The starting design is a 63-residue, three-helix minibinder that lies against its target mainly through helix 1. The target is a DUF4325 domain-containing protein from a Chloroflexota bacterium, possibly just one domain of it. Every structure and binding outcome here is computed, and nothing has been measured.

Target sequence: MDIALQAEPLYKDGSRSAGAQFAARLMAYLSESPDNRVVIDFSGVRTLGTGFADEAFGRLFLRLGAATFLSQLTFSNATRTVAASIDRAITMRVDSGASPEQFNNKVDS

Starting binder: DSAAYSMTLKIKFAYENNDIEDYDKAIRQLKGLIEFFKKRDPALAQYNKDLLAKVKAQKAAAQ

Folding the sequences together gives this model.
């Protein structure tokens, strides 16, 4: 599956909610088979909104797991600025803990 | 912590975008990541091993 991100309606929307919807589409496809691959083409993409990047990539990384995310997604034509935005989104989610455990363990002693 | 995941991501991004500035550094980092993940996350160790082979091939082609 090849995605021209600049042309995607959810990217054009750019909101946090749009990022979450984009991640849900990727999750559905990537979870169907370990052989499924997505190439995201960042041509013409100058920036990613912080909320969009957090939901589209940061949260997706936690939900797919690192091995699946890294092996089944390819990022082409990404500028260093865009790559940094994706890296920051992922590291912020990883540093805040695993999603399922974080949700279930919010009750602190 | 996130440092090992971030280092893997940065090398992946640089490889995929033909953007590696120092191949020898990337190779050393990947070798360290393989050892780091070997017992912690064997799938990530294998991913970094496969990426190491790709980075070495790209270095050879860039001669």

Residues discussed with numbers below 60 are the binder's, and the rest are the target's. Along helix 1, S2 and S6 hydrogen-bond to the target's D95 and D87, while Y5, L9 and F13 rest on a largely hydrophobic surface. K12, E16 and N17 hydrogen-bond to the target's backbone in and around a strand. In the following loop, D19 and E21 form salt bridges with the target's R80. From helix 3, L44 touches A66, and Y47 touches L70 and S71.

Each mutant is compared with the reference, the best design up to that point.

## Positions 17, 21 and 47

Is the N17Y, E21Q, Y47F mutant predicted to strengthen or weaken binding? To weaken it greatly. Y17 lies against the target's F75, S76 and A78 but lacks asparagine's hydrogen bond to the N77 backbone, and neighbouring E16 loses its bond to F75. Neutral Q21 gives up the R80 salt bridge, while F47 keeps tyrosine's contacts. The lost polar pairings are the likely cost.

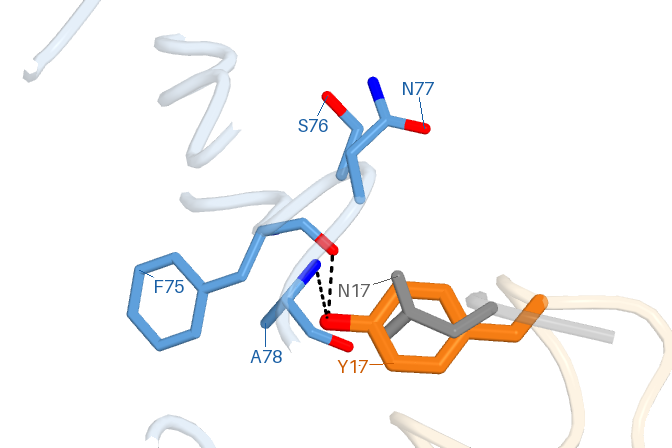
N17Y beside target F75, S76, N77 and A78, with the old side chain gray, the new one orange and target residues blue. In every panel, a dashed line is a polar contact in that particular model; a bond that most other predictions lack is treated as absent in the text.

## Positions 9, 21 and 44

How is predicted binding affected by L9V, E21H and L44Y? Negatively. V9 adds a contact with the target's F61, and Y44 reaches A67 and L70. However, H21 offers R80 only a hydrogen bond in place of a salt bridge, and K12 and N17 each lose a contact with F75. The extra packing apparently does not compensate.

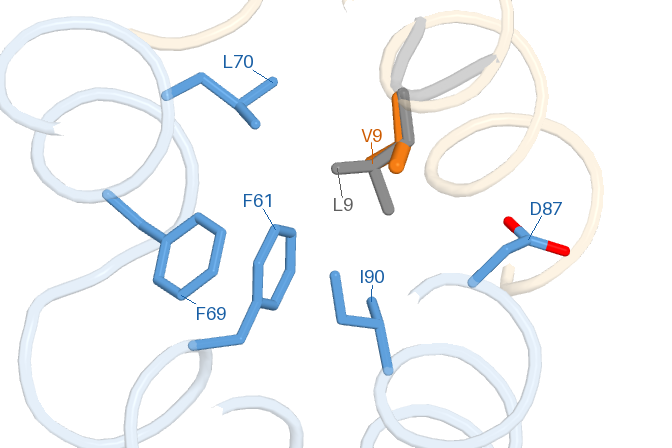
L9V among target F61, L70, D87 and I90.

## Positions 6, 12 and 16

In which direction do S6A, K12L and E16R shift affinity? Downward, and probably steeply. The mutant has no reliable placement on the target. Alanine and leucine cannot make the side-chain hydrogen bonds of S6 and K12, and arginine reverses the charge at 16, so several anchors change at once.

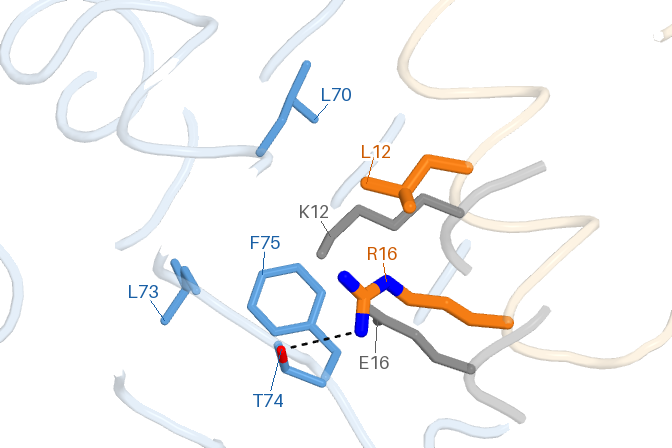
E16R and K12L near target L70, L73, T74 and F75.

## Position 2

With S2L, is binding tightened or loosened? Loosened, by the look of the model. Leucine still touches the target's T91 and V94, but merely rests against D95, where serine made a hydrogen bond. A small hydroxyl seems to suit that carboxylate better than a hydrocarbon does.

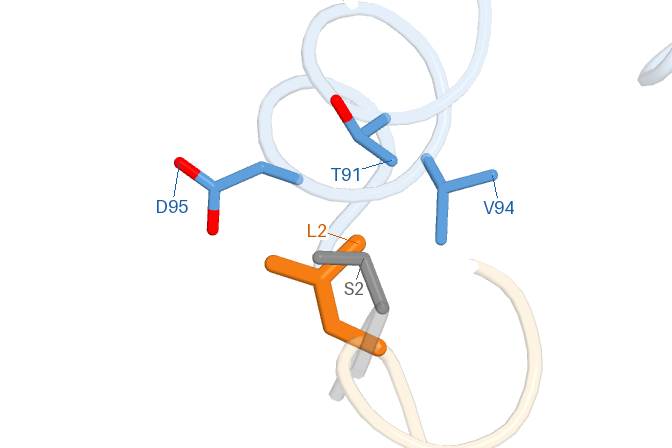
S2L beside target T91, V94 and D95.

## Positions 16, 44 and 47

If we introduce E16L, L44P and Y47F, should we expect improvement? No, expect a large decline. No convincing complex emerges. Leucine cannot reproduce E16's bond to the target's F75 backbone, and proline may distort helix 3 where it meets A66. Either could be responsible, and F47's share is unknown.

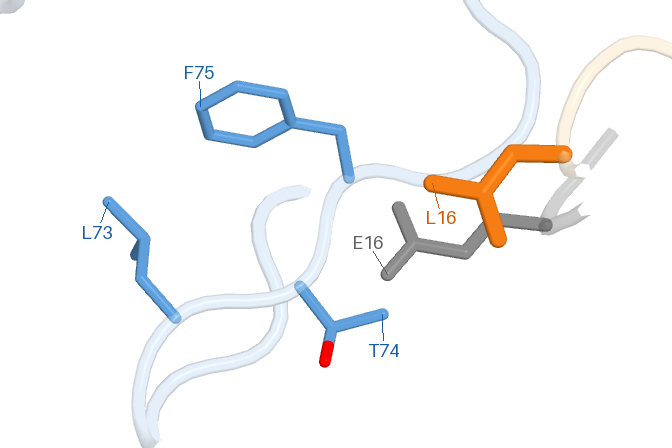
E16L near target L73, T74 and F75.

## Position 19

Would the D19R mutant be preferred over the reference? Yes, it is predicted to bind better. This loop position trades its salt bridge with the target's R80 for a hydrogen bond to the A78 backbone, and packs against R80 despite their like charges. The binder's K10 also gains a salt bridge with D87. Arginine's reach plausibly outweighs the repulsion, and D19R is carried forward.

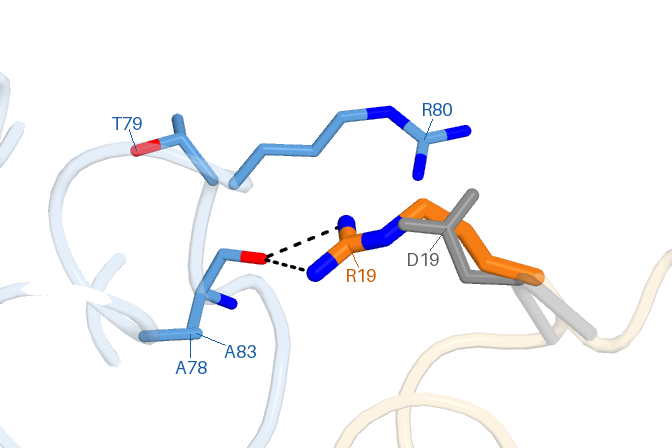
D19R beside target A78, T79, R80 and A83.

## Positions 2, 9 and 21

Are S2N, L9I and E21Q predicted to strengthen or weaken binding? To weaken it substantially. N2 keeps the hydrogen bond to the target's D95 but leaves T91. Branched I9 shifts from L70 toward D87, Q21 only grazes R80, and K12 comes away from F75. These losses may add up, though none is tested alone.

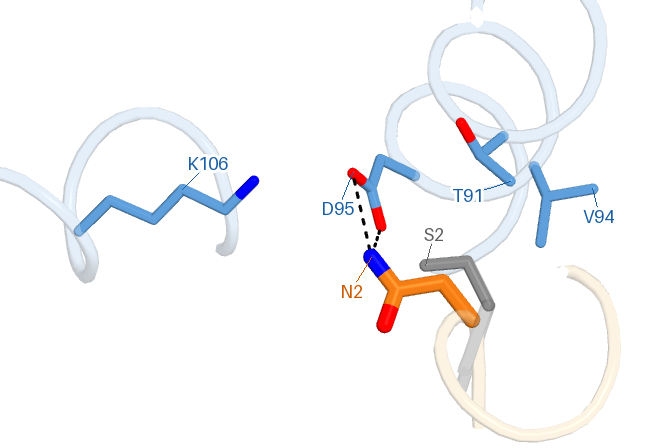
S2N near target T91, V94 and D95.

## Positions 10, 12 and 19

What do K10N, K12D and R19Q do to predicted binding? They harm it severely. The model cannot settle on a bound arrangement. N10 cannot form the salt bridge with the target's D87, and Q19 is shorter than the arginine that reaches A78. Aspartate at 12 is poorly suited to replace lysine, which probably donates hydrogen bonds to the backbone carbonyls of L70 and L73.

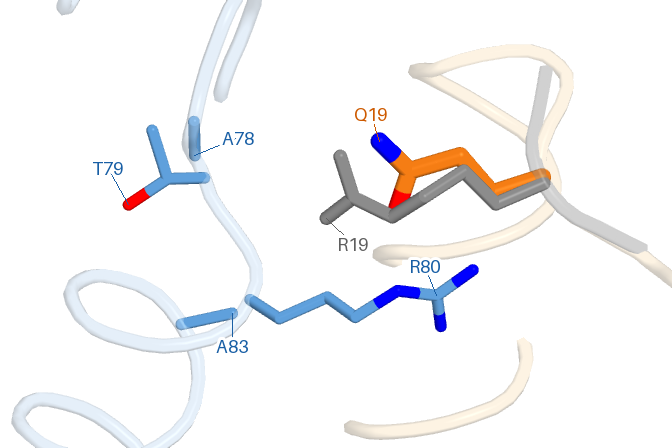
R19Q, laid onto the earlier design's pose, near target A78, T79, R80 and A83.

## Positions 14, 17 and 26

Which way do A14G, N17Q and A26T move affinity? Upward; it likely rises. Q17 keeps all three bonds to the target's backbone at F75, N77 and A78 and adds packing on S76. F13 gains A78 and L9 moves from L70 toward D87, while K10's salt bridge and R19's packing on R80 slip. Positions 14 and 26 make no lasting target contact, so the longer amide is a plausible but unproven cause. All three replacements join the reference.

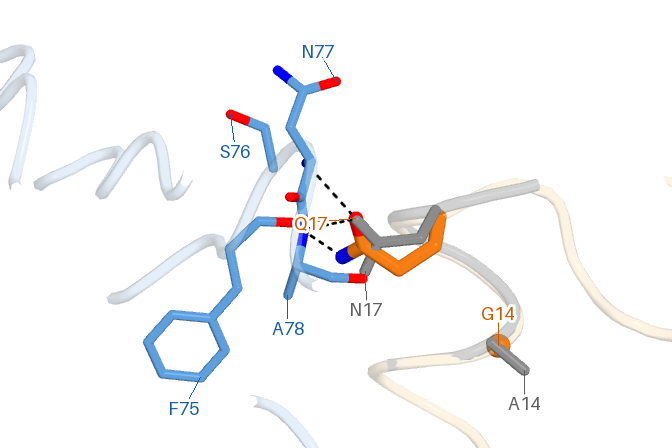
N17Q and A14G, with target F75, S76, N77 and A78.

## Positions 38, 48 and 59

Do K38R, N48A and K59H tighten or loosen binding? They tighten it, according to the prediction. These positions in helices 2 and 3 have no sustained contact with the target before or after, so contacts do not explain the gain. An effect on the binder's own fold is possible. All three are kept.

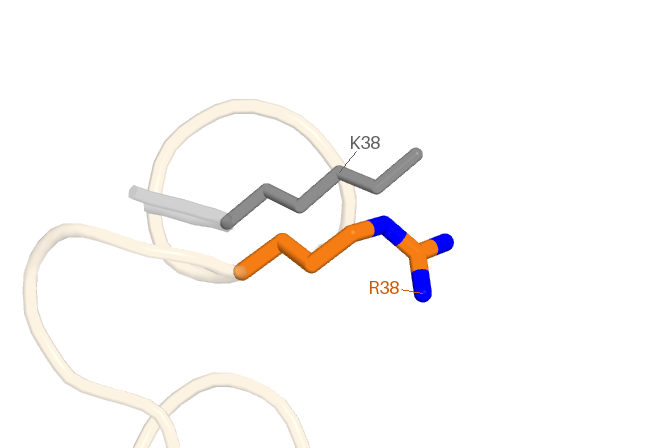
K38R, with no target residue close enough to draw.

## Position 16

Should we expect E16Y to improve the binder? No, expect a sharp decline. This replacement alone leaves the binder without a dependable pose. Glutamate lies against the target's T74 and probably accepts a hydrogen bond from the F75 backbone NH, a fit that a bulky ring is unlikely to copy.

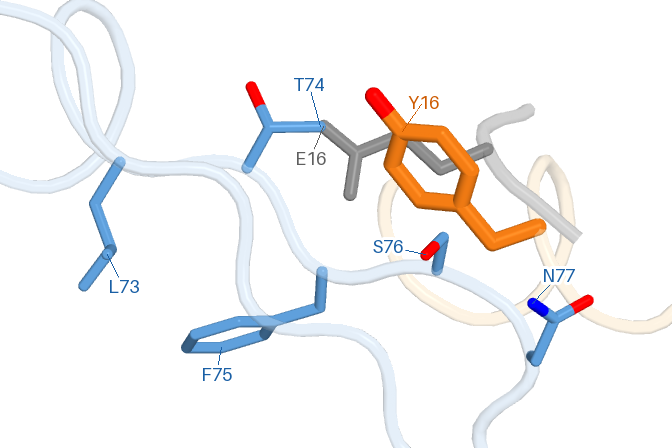
E16Y beside target T74, F75 and S76.

## Positions 1, 6 and 19

Would D1E, S6V and R19Q be preferred for engaging the target? No, the reference is predicted to bind far better. V6 touches the target's T91 but cannot hydrogen-bond to D87. Q19 loses the A78 backbone bond, and E1 has no steady partner. K10 regains its salt bridge, but S2, Y5 and L9 each shed a contact, suggesting that helix 1 sits less well.

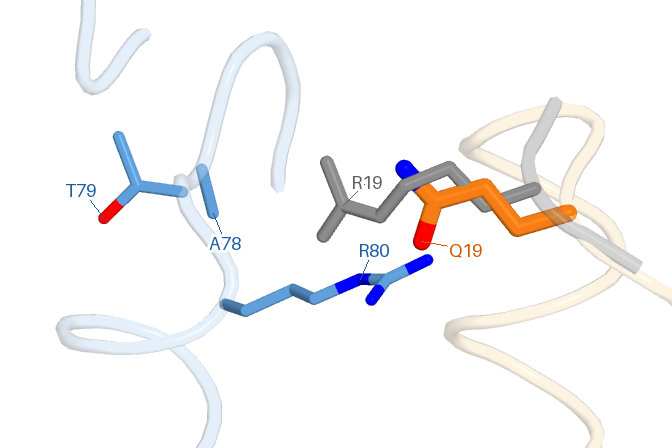
R19Q near target A78, T79 and R80.

## Positions 17, 19 and 31

Is the Q17N, R19E, K31E mutant predicted to bind more strongly or more weakly? Much more weakly. N17 now only brushes the target from F75 to A78, and E19 loses the A78 bond without forming a salt bridge to R80. Position 31, in helix 2, stays out of the interface. Asparagine bonds well here in the starting design, so its fit apparently depends on the surrounding residues.

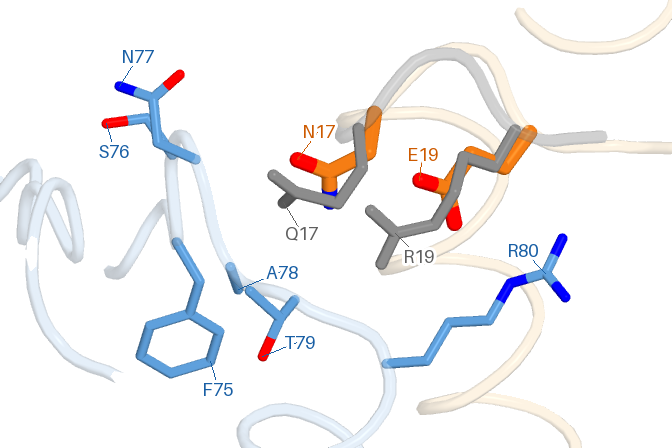
Q17N and R19E along target F75 to R80.

## Positions 2, 10 and 44

How does predicted binding respond to S2Y, K10N and L44M? Negatively. Y2 keeps the target's T91 and V94 but loses the D95 hydrogen bond, as leucine does. Position 10 hardly meets D87 either way. M44 adds L70, yet Y5 leaves V94 and L9 trades I86 and I90 for L70, so the ring may be displacing helix 1.

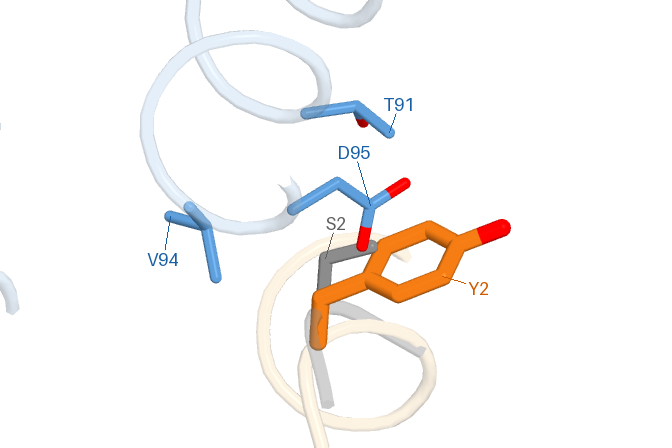
S2Y beside target T91, V94 and D95.

## Position 1

In which direction does D1N shift affinity? Neither; it is likely about unchanged. The terminal aspartate only skims the target's D95, and asparagine is similarly loose near V94, D95 and A98. Removing the charge seems to matter little, and the reference keeps D1.

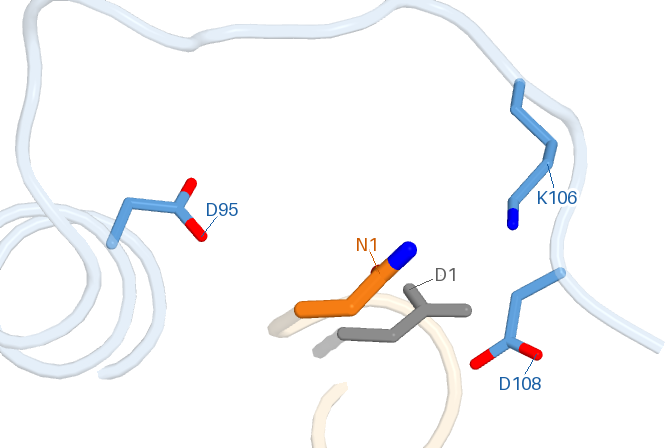
D1N near target D95, K106 and D108.

## Position 9

With L9K, is binding tightened or loosened? Greatly loosened, judging by the model, which finds no trustworthy pose. Leucine nestles against the target's I86, D87 and I90. Even with acidic D87 nearby, a charge is probably too costly on this mostly hydrophobic patch.

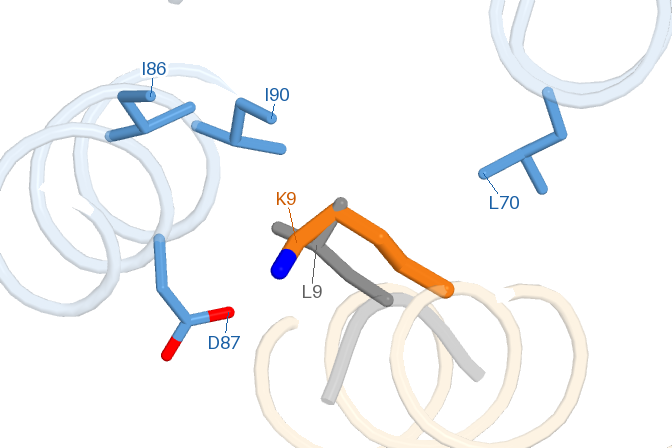
L9K among target L70, I86, D87 and I90.

## Position 16 again

If we introduce E16R alone, should we expect improvement? No, expect a steep drop. The binder cannot be placed with confidence. Arginine's side chain donates hydrogen bonds, whereas the target's F75 backbone appears to need an acceptor here. That reading also fits leucine, and tyrosine is a far weaker acceptor than a carboxylate.

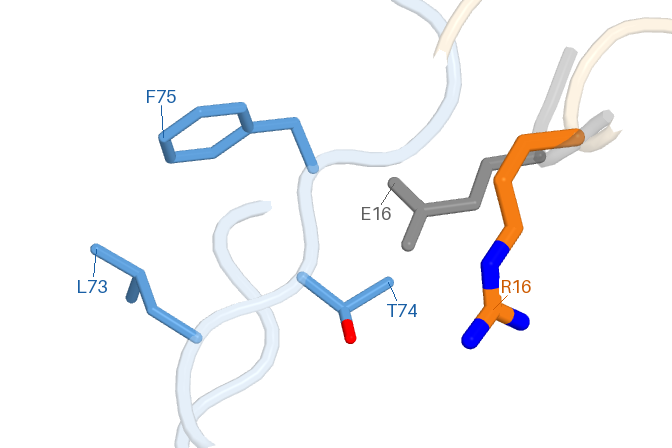
E16R near target L73, T74 and F75.

## Positions 13, 17 and 19

Would the F13L, Q17F, R19V mutant be preferred? No, the reference is expected to bind much better. The mutant has no well-defined bound position. L13 is smaller than the ring that spans the target's F75, A78, A83 and I86, and neither F17 nor V19 has a side chain able to hydrogen-bond. Their separate effects cannot be told apart.

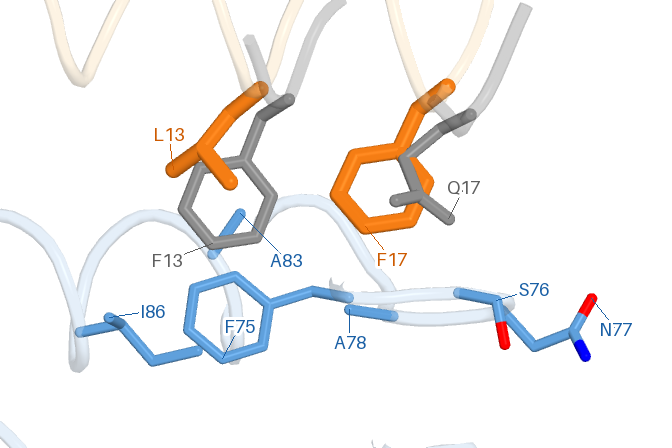
Q17F and F13L near target F75, N77, A78, A83 and I86.

## Position 9 again

Is L9N predicted to strengthen or weaken binding? To weaken it greatly. Asparagine touches only the target's L70, abandoning I86, D87 and I90. K12 loses its packing on F75, and F13 and Q17 lose theirs on A78. Together with lysine's result, this suggests that a hydrophobic residue here seats much of helix 1.

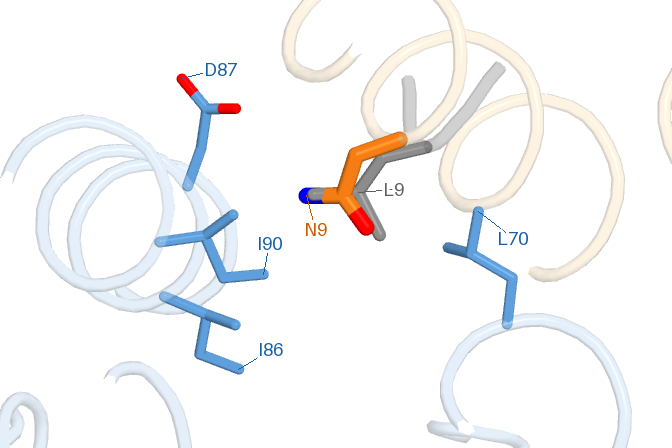
L9N among target L70, I86, D87 and I90.

## What this target wants

The best design carries A14G, N17Q, D19R, A26T, K38R, N48A and K59H. It is predicted to bind far better than the start, with a confidently modelled interface.

Final binder: DSAAYSMTLKIKFGYEQNRIEDYDKTIRQLKGLIEFFRKRDPALAQYAKDLLAKVKAQHAAAQ

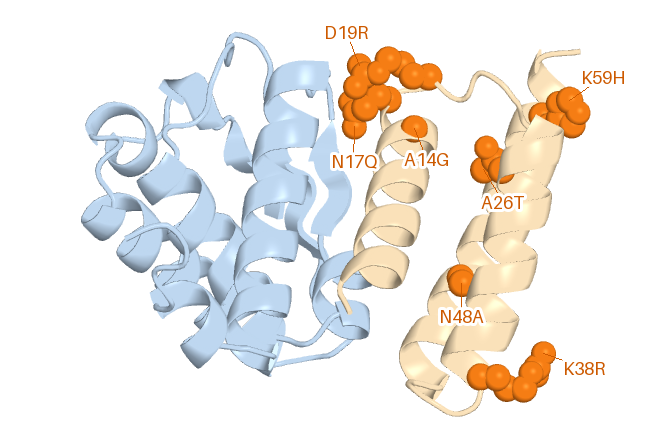
The final complex, with the target pale blue, the binder pale orange and side chains that differ from the start as orange spheres.

The predictions favor a helix 1 with a hydrophobic centre and polar anchors on either side. Leucine at 9 covers the target's I86 and I90, flanked by aromatic Y5 and F13. Serines at 2 and 6 hydrogen-bond to D95 and D87. K12, E16, Q17 and R19 bond to the target's backbone between L70 and A78, while L44 and Y47 add packing from helix 3.

Single replacements give the clearest guidance: the predictions favor arginine over aspartate at 19, tolerate asparagine at 1, and disfavor leucine at 2, lysine or asparagine at 9, and tyrosine or arginine at 16. Combined replacements suggest, less firmly, keeping S6, K12, F13 and E21 and avoiding aromatics at 17 or proline at 44. In general, the predictions discourage giving up a well-placed hydrogen bond for extra bulk.